# Mutating a minibinder against CutA

The target is the divalent-cation tolerance protein CutA from Pseudomonadota.

Target sequence: MRDYLLILCNCPDEATATAISTQLLQQRLVACVNRLPAVQSSYIWQGKLEQAVEIQLQLKAPKRNFTAIEQAISAIHPYAVPEIIAVEFCQLNQAYAAWINEVTCD

Starting binder: SNLGEEERQRRLAERLTPIARAIVERYKNSPDENARIFVALLGSRADRLAKGKNTPEEFLKKVENTIAIVTSPELAAALREIAALGQ

Predicted starting complex, target first:
């Protein structure tokens, strides 16, 4: 049984999100990119509440592609250490899994 | 010295920003989708550089990383010229 990931990456602007999405799809590393355009991020930094508006990419991909995906994102993303985190699918329908395999196969 | 390197970096940022923005203007309406995507990215990077959010070294590294991805030979050559300014 092949393993699949939902990968999350937040981008600071549309140009970054578009370049990453296009590159990952054209390299056949991911099957699908969903873009959430107004993700509000909140965190404590140096004792102060900080807030930012970001664009979240949600990537569906075979687990085997994670390292290549991380490298492609890091090459484009403006942050020195971009947030790239993944959750493994515990279940998905067989037809969707087959489609992921088909579009990410060289 | 550190002071000489800091001035070199500041002068480089001041030189890079308008060159990058001129390239953005040249290709923002290109019929080539790949060119449009990557000059929009260059514009984002130039804005970050101008605001001091990235060093010139970080800016140039990211430009170099995208040269291999760009399919327009004309844009790739322009990006190589930018990258060369850091050497």
């Amino acid at each position: 049984m092949r393993d699949y990931l939902l990968i999350l990456c937040n981008c600071p602007d549309e140009a970054t999100a578009t370049a990453i999405s296009t590159q990952l799809l054209q390299q056949r590393l991911v099957a699908c990119v969903n873009r959430l355009p107004a993700v509000q991020s909140s965190y404590i930094w140096q004792g102060k509440l900080e807030q930012a508006v970001e664009i979240q990419l949600q990537l569906k991909a075979p687990k085997r592609n994670f390292t290549a995906i991380e490298q492609a994102i890091s090459a484009i993303h403006p942050y020195a250490v971009p947030e790239i985190i993944a959750v493994e699918f515990c279940q998905l329908n067989q037809a969707y899994a087959a489609w992921i395999n088909e579009v990410t196969c060289d | 010295s550190n002071l000489g390197e800091e001035e070199r970096q500041r002068r480089l940022a001041e030189r890079l920003t308008p060159i990058a923005r001129a390239i953005v203007e040249r290709y923002k309406n290109s019929p080539d989708e790949n060119a449009r995507i990557f000059v929009a990215l260059l514009g984002s990077r130039a804005d970050r550089l101008a605001k001091g959010k990235n060093t010139p070294e970080e800016f140039l590294k990211k430009v170099e990383n995208t040269i291999a991805i760009v399919t327009s030979p004309e844009l790739a050559a322009a990006l190589r010229e930018i990258a060369a300014l850091g050497q």

All structures and binding outcomes here are predictions, with no laboratory measurement behind them.

## Step 1: L41P, R45I

It seems that L41P and R45I, placed in the starting design, favor predicted binding. On binder helix 2, P41 keeps leucine's contacts with target A19 and I76, while position 45 trades a hydrogen bond to the target's I76 backbone for packing against P78. Binder S44 also reaches target P78, and binder F38 gains target T22 and Q23. Proline usually strains a helix, so the added packing may outweigh a cost. Both mutations carry forward.

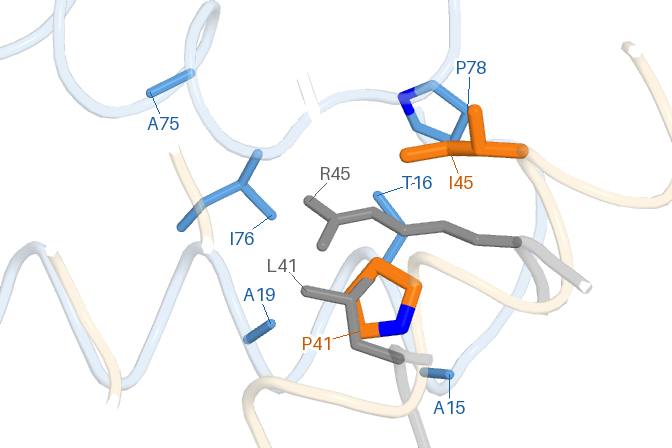
L41P and R45I, with old side chains gray, new ones orange, and target residues including A19, I76 and P78 blue. These views use one predicted model apiece and draw its polar contacts as dashes; the text counts only contacts that most of the models share.

## Step 2: I37F, N54M

The I37F, N54M variant is predicted to bind far less tightly than the best design so far. Beforehand, I37 on binder helix 2 rests against target T18, A19 and T22, and binder loop residue N54 hydrogen-bonds to the target's P78 backbone. The variant cannot be placed reliably, so contacts do not reveal which mutation hurts. Neither is kept.

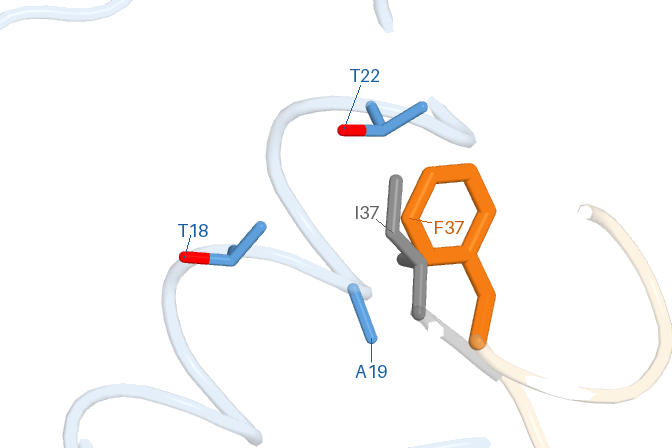
I37F beside target T18, A19 and T22.

## Step 3: S44E, N54E

Introduced into the binder, S44E and N54E lower the computed affinity. S44 on helix 2 hydrogen-bonds to target D13; glutamate lies against target P12 and P78 but brings a negative charge near D13, which probably repels it. Binder E54 loses the backbone bond and only grazes the target's P78 to A80 stretch, and binder I69 leaves target Q23. The pair is dropped.

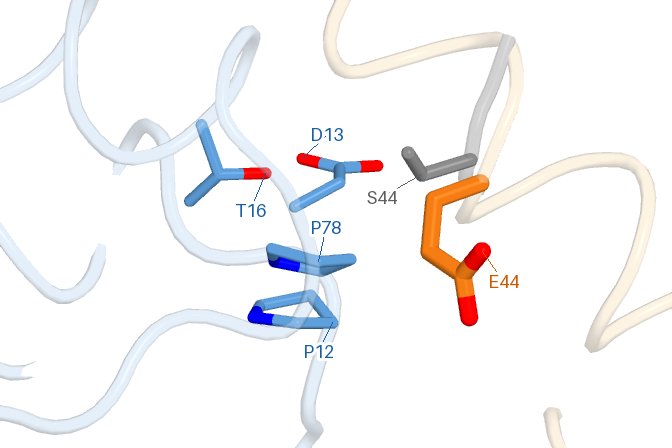
S44E with target P12, D13, T16 and P78.

## Step 4: F38I, P41W, S44W, K62F

Together, F38I, P41W, S44W and K62F appear very unfavorable to modelled binding and are discarded. No dependable complex emerges. The tryptophans on helix 2 may be too bulky for the surface around target D13, A19 and I76. On helix 3, phenylalanine cannot reproduce K62's hydrogen bonds to the backbone of target S74 and H77.

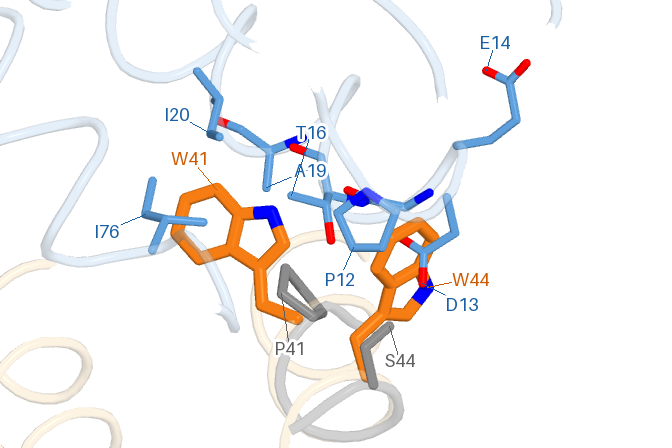
P41W and S44W laid onto the earlier design's pose, near target D13, A19 and I76.

## Step 5: R48F, K62Y

The R48F, K62Y variant is expected to bind less tightly than the best design so far, which stays. F48 on helix 2 covers target P78 and Y79 as arginine does. Binder Y62 lies along target A75, I76 and H77, keeping the H77 backbone bond but losing the one to S74. Lysine's flexible, charged tip may suit these backbone carbonyls better than a ring.

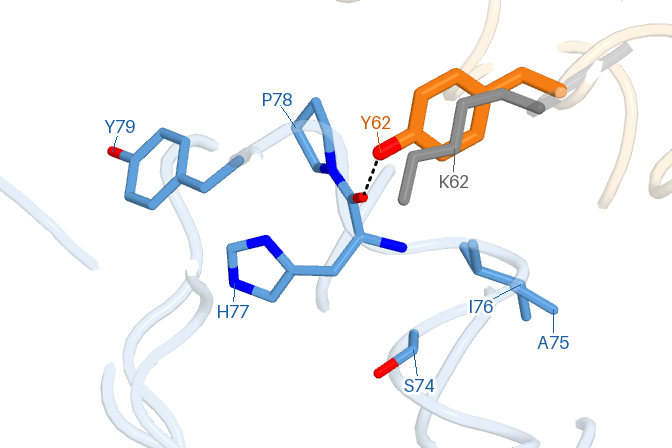
K62Y alongside target S74 through Y79.

## Step 6: I37Q, N54Y

With I37Q and N54Y, predicted affinity falls sharply, and neither is retained. The bound arrangement is too uncertain to read. Polar glutamine may be a poor replacement for isoleucine against target T18, A19 and T22, but as in step 2, binder positions 37 and 54 change together and cannot be judged separately.

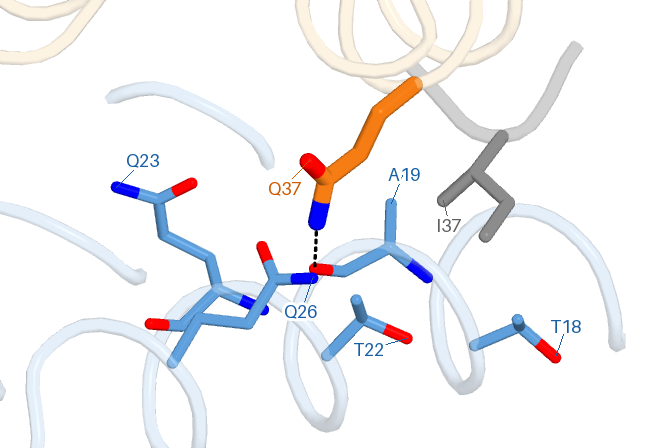
I37Q near target T18, A19 and T22.

## Step 7: F38Q, I45V, E58I, I69W

Placed in the best design so far, F38Q, I45V, E58I and I69W seem unfavorable to computed binding. Binder Q38 gives up phenylalanine's packing on target A19, T22, Q23 and I76, and W69 on helix 3 keeps target I76 but loses Q23. Binder V45 still meets target P78, and binder I58 gains target A80. Hydrogen bonds from binder S44 and N65 to target D13 and A75, respectively, disappear. The losses plausibly outweigh the gains, and the set is dropped.

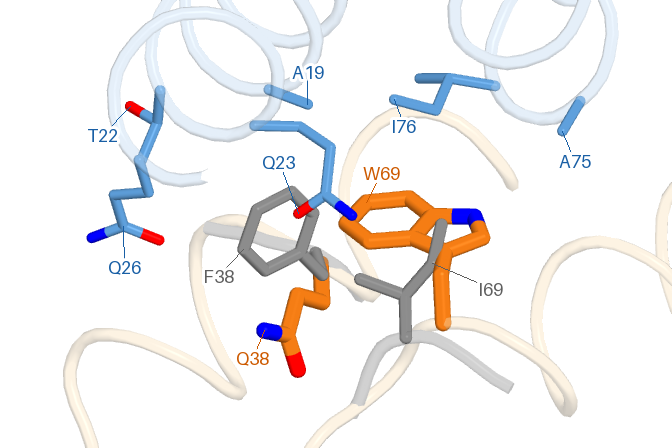
I69W and F38Q with target A19, T22, Q23 and I76.

## Step 8: Y27F, V39A, P41L, K53R

The variant with Y27F, V39A, P41L and K53R is predicted to bind more tightly than the best design so far. Leucine, back at 41, touches target T16 and P78 as well as A19 and I76, and probably steadies helix 2. In the binder loop, K53 has no lasting contact, whereas R53 lies against target W45 and forms a salt bridge with E50.

Binder K62 adds a bond to the target's Y79 backbone, though binder I37 and F38 lose some packing. Positions 27 and 39 stay off the interface. No single mutation can take the credit, and all four carry forward.

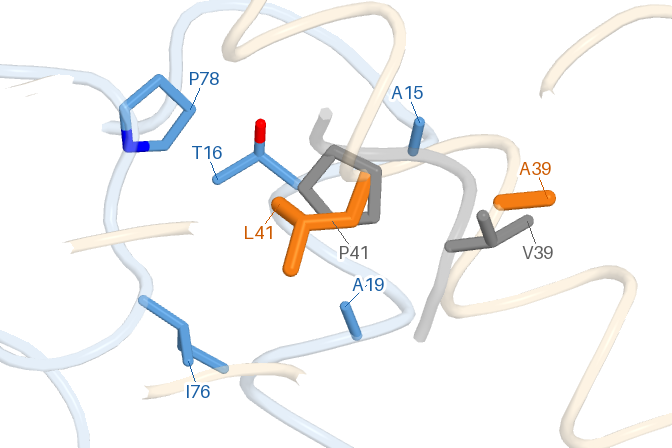
P41L and V39A with target T16, A19, I76 and P78.

## Step 9: S44H, E58L

S44H and E58L severely compromise the modelled affinity and are not kept. Binder H44 still hydrogen-bonds to target D13, and L58 on helix 3 meets target A80. However, binder L41 loses target I76 and P78, and binder R48 also loses P78. The larger histidine may wedge helix 2 away from that part of the target.

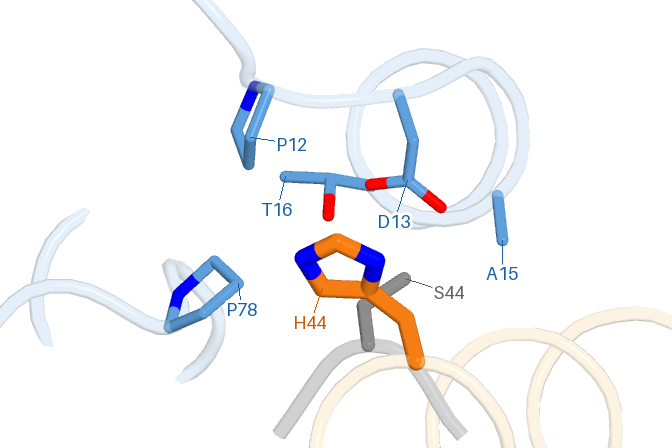
S44H among target P12, D13, T16 and P78.

## Step 10: I45K, I69Q

It seems that I45K and I69Q are strongly unfavorable to predicted binding, so both isoleucines stay. Binder I45 sits on target P78, and binder I69 on target Q23 and I76. The variant yields no trustworthy structure, but charged or polar replacements would plausibly weaken this largely nonpolar packing.

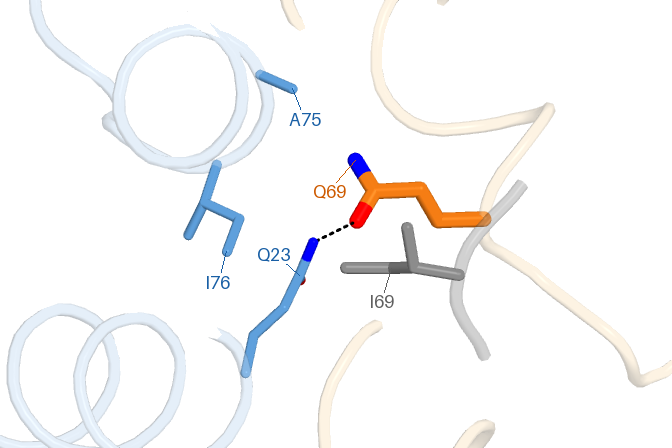
I69Q beside target Q23, A75 and I76.

## Step 11: I45R, K62A

The I45R, K62A variant is computed to bind less tightly than the best design so far and is set aside. Binder R45 recovers its bond to the target's I76 backbone while touching P78, but A62 cannot replace lysine's bonds to target S74, H77 and Y79. The binder's R53 salt bridge and N54 backbone bond also vanish, suggesting that the disturbance spreads to the loop.

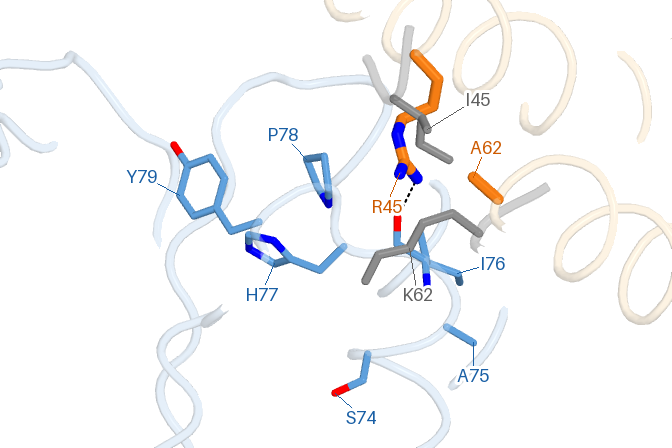
K62A and I45R along target S74 through Y79.

## Step 12: F38L, L41F, S44M, E58V

Introducing F38L, L41F, S44M and E58V greatly reduces the expected affinity, and none is retained. With no credible placement, the new contacts are unknown. As in step 4, binder positions 41 and 44 both grow, so crowding near target T16 and P78 is one possible cause.

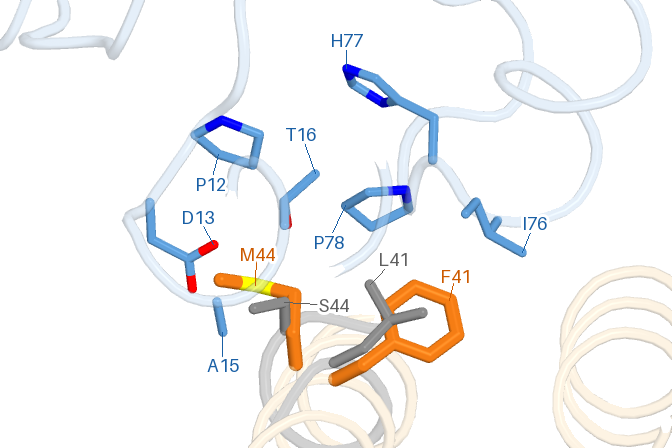
L41F and S44M with target D13, T16, I76 and P78.

## Step 13: T17I, F38Y, K62A, T66I

In combination, T17I, F38Y, K62A and T66I look highly unfavorable to computed binding and are discarded. Binder Y38 gains a hydrogen bond to target Q23, while binder I17 and I66 make no persistent contact. Removing K62 again removes its backbone bonds, binder L41 loses target P78, and binder I69 loses target I76. A looser hold on this stretch probably contributes to the drop.

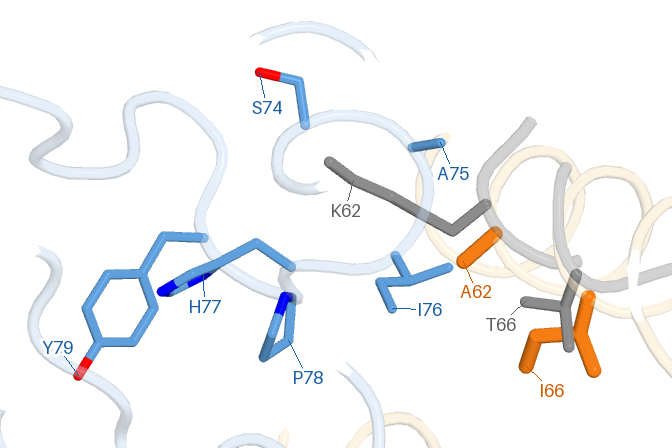
K62A and T66I with target S74 through Y79.

## Step 14: N54L, L85A

The N54L, L85A variant is expected to bind more tightly than the best design so far. Binder loop position 54 exchanges its bond to the target's P78 backbone for nonpolar contact with A80, which may cost less in displaced water. Position 85 on helix 4 stays off the interface, although an indirect effect cannot be excluded. Both mutations carry forward.

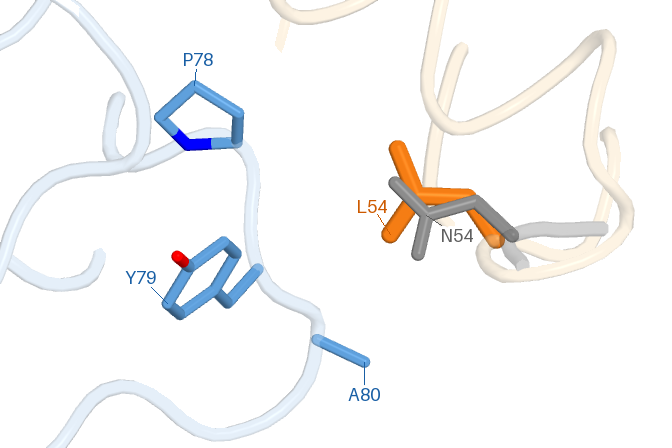
N54L beside target P78, Y79 and A80.

## Step 15: A13S, T66I

With A13S and T66I, predicted affinity is roughly conserved. Position 13 on binder helix 1 does not engage the target. On helix 3, I66 settles against target I76, which threonine only brushes. Binder S44 gains a bond to target T16, while binder K62 loses target P78. These shifts may cancel, and neither mutation is adopted.

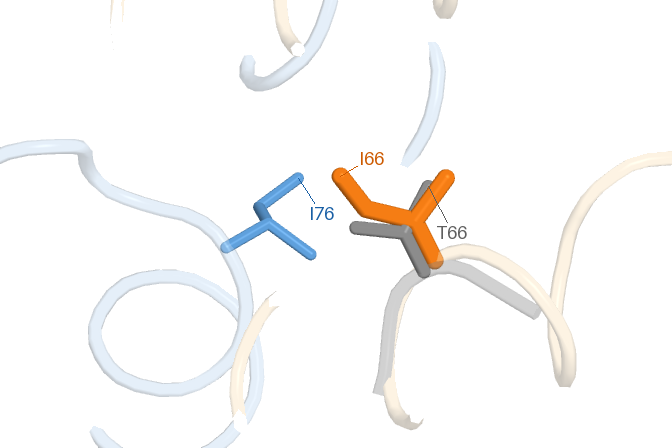
T66I next to target I76.

## Step 16: L41Q, K62I

It seems that L41Q and K62I are very damaging to modelled binding, and both are dropped. Binder Q41 hydrogen-bonds to target T16 and I76 but keeps only A19 from leucine's packing. Binder I62 touches target I76 without lysine's backbone bonds. The binder loop also loses its salt bridge to target E50 and its contact with A80. The new hydrogen bonds apparently cannot repay these losses.

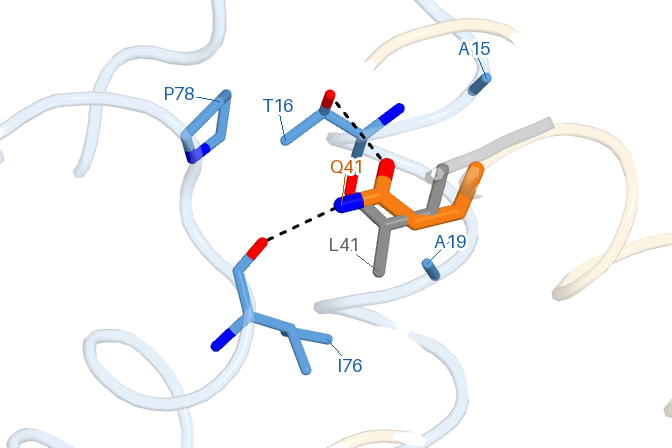
L41Q among target T16, A19, I76 and P78.

## The resulting design

The best design overall comes from step 14 and differs from the start by Y27F, V39A, R45I, K53R, N54L and L85A. It is predicted to bind far better than the start, with a confidently modelled interface.

Final sequence: SNLGEEERQRRLAERLTPIARAIVERFKNSPDENARIFAALLGSIADRLAKGRLTPEEFLKKVENTIAIVTSPELAAALREIAAAGQ

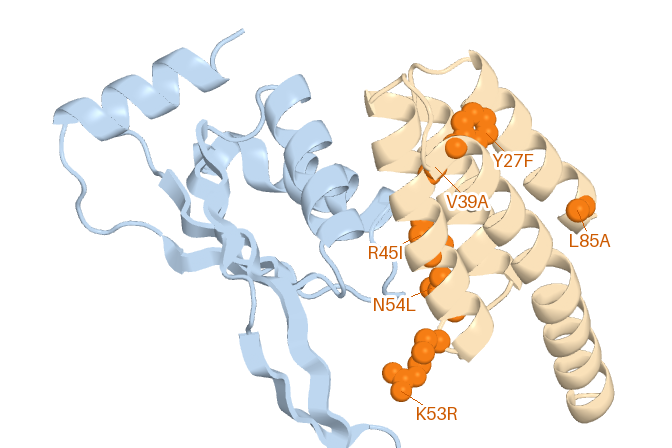
The final complex, with the target pale blue, the binder pale orange, and side chains that differ from the start as orange spheres.

## What CutA wants from a binder

Every step combines mutations, so preferences at single positions are inferences. The predictions favor a nonpolar binder face: I37 and F38 around target A19, L41 spanning target T16, A19, I76 and P78, I45 on target P78, and I69 on target Q23 and I76. Binder R48 extends the packing to target Y79, and binder L54 to target A80.

Around this face they favor a small hydrogen-bonding serine at 44 for target D13, arginine at 53 for target W45 and E50, and lysine at 62 and asparagine at 65 for the target backbone between S74 and Y79.

The predictions disfavor variants with bulky or acidic residues at 44, aromatic residues at 41, glutamine at 37, 38, 41 or 69, or any tested replacement of K62. Extra contacts seem to offer little when they displace the central packing or those backbone hydrogen bonds.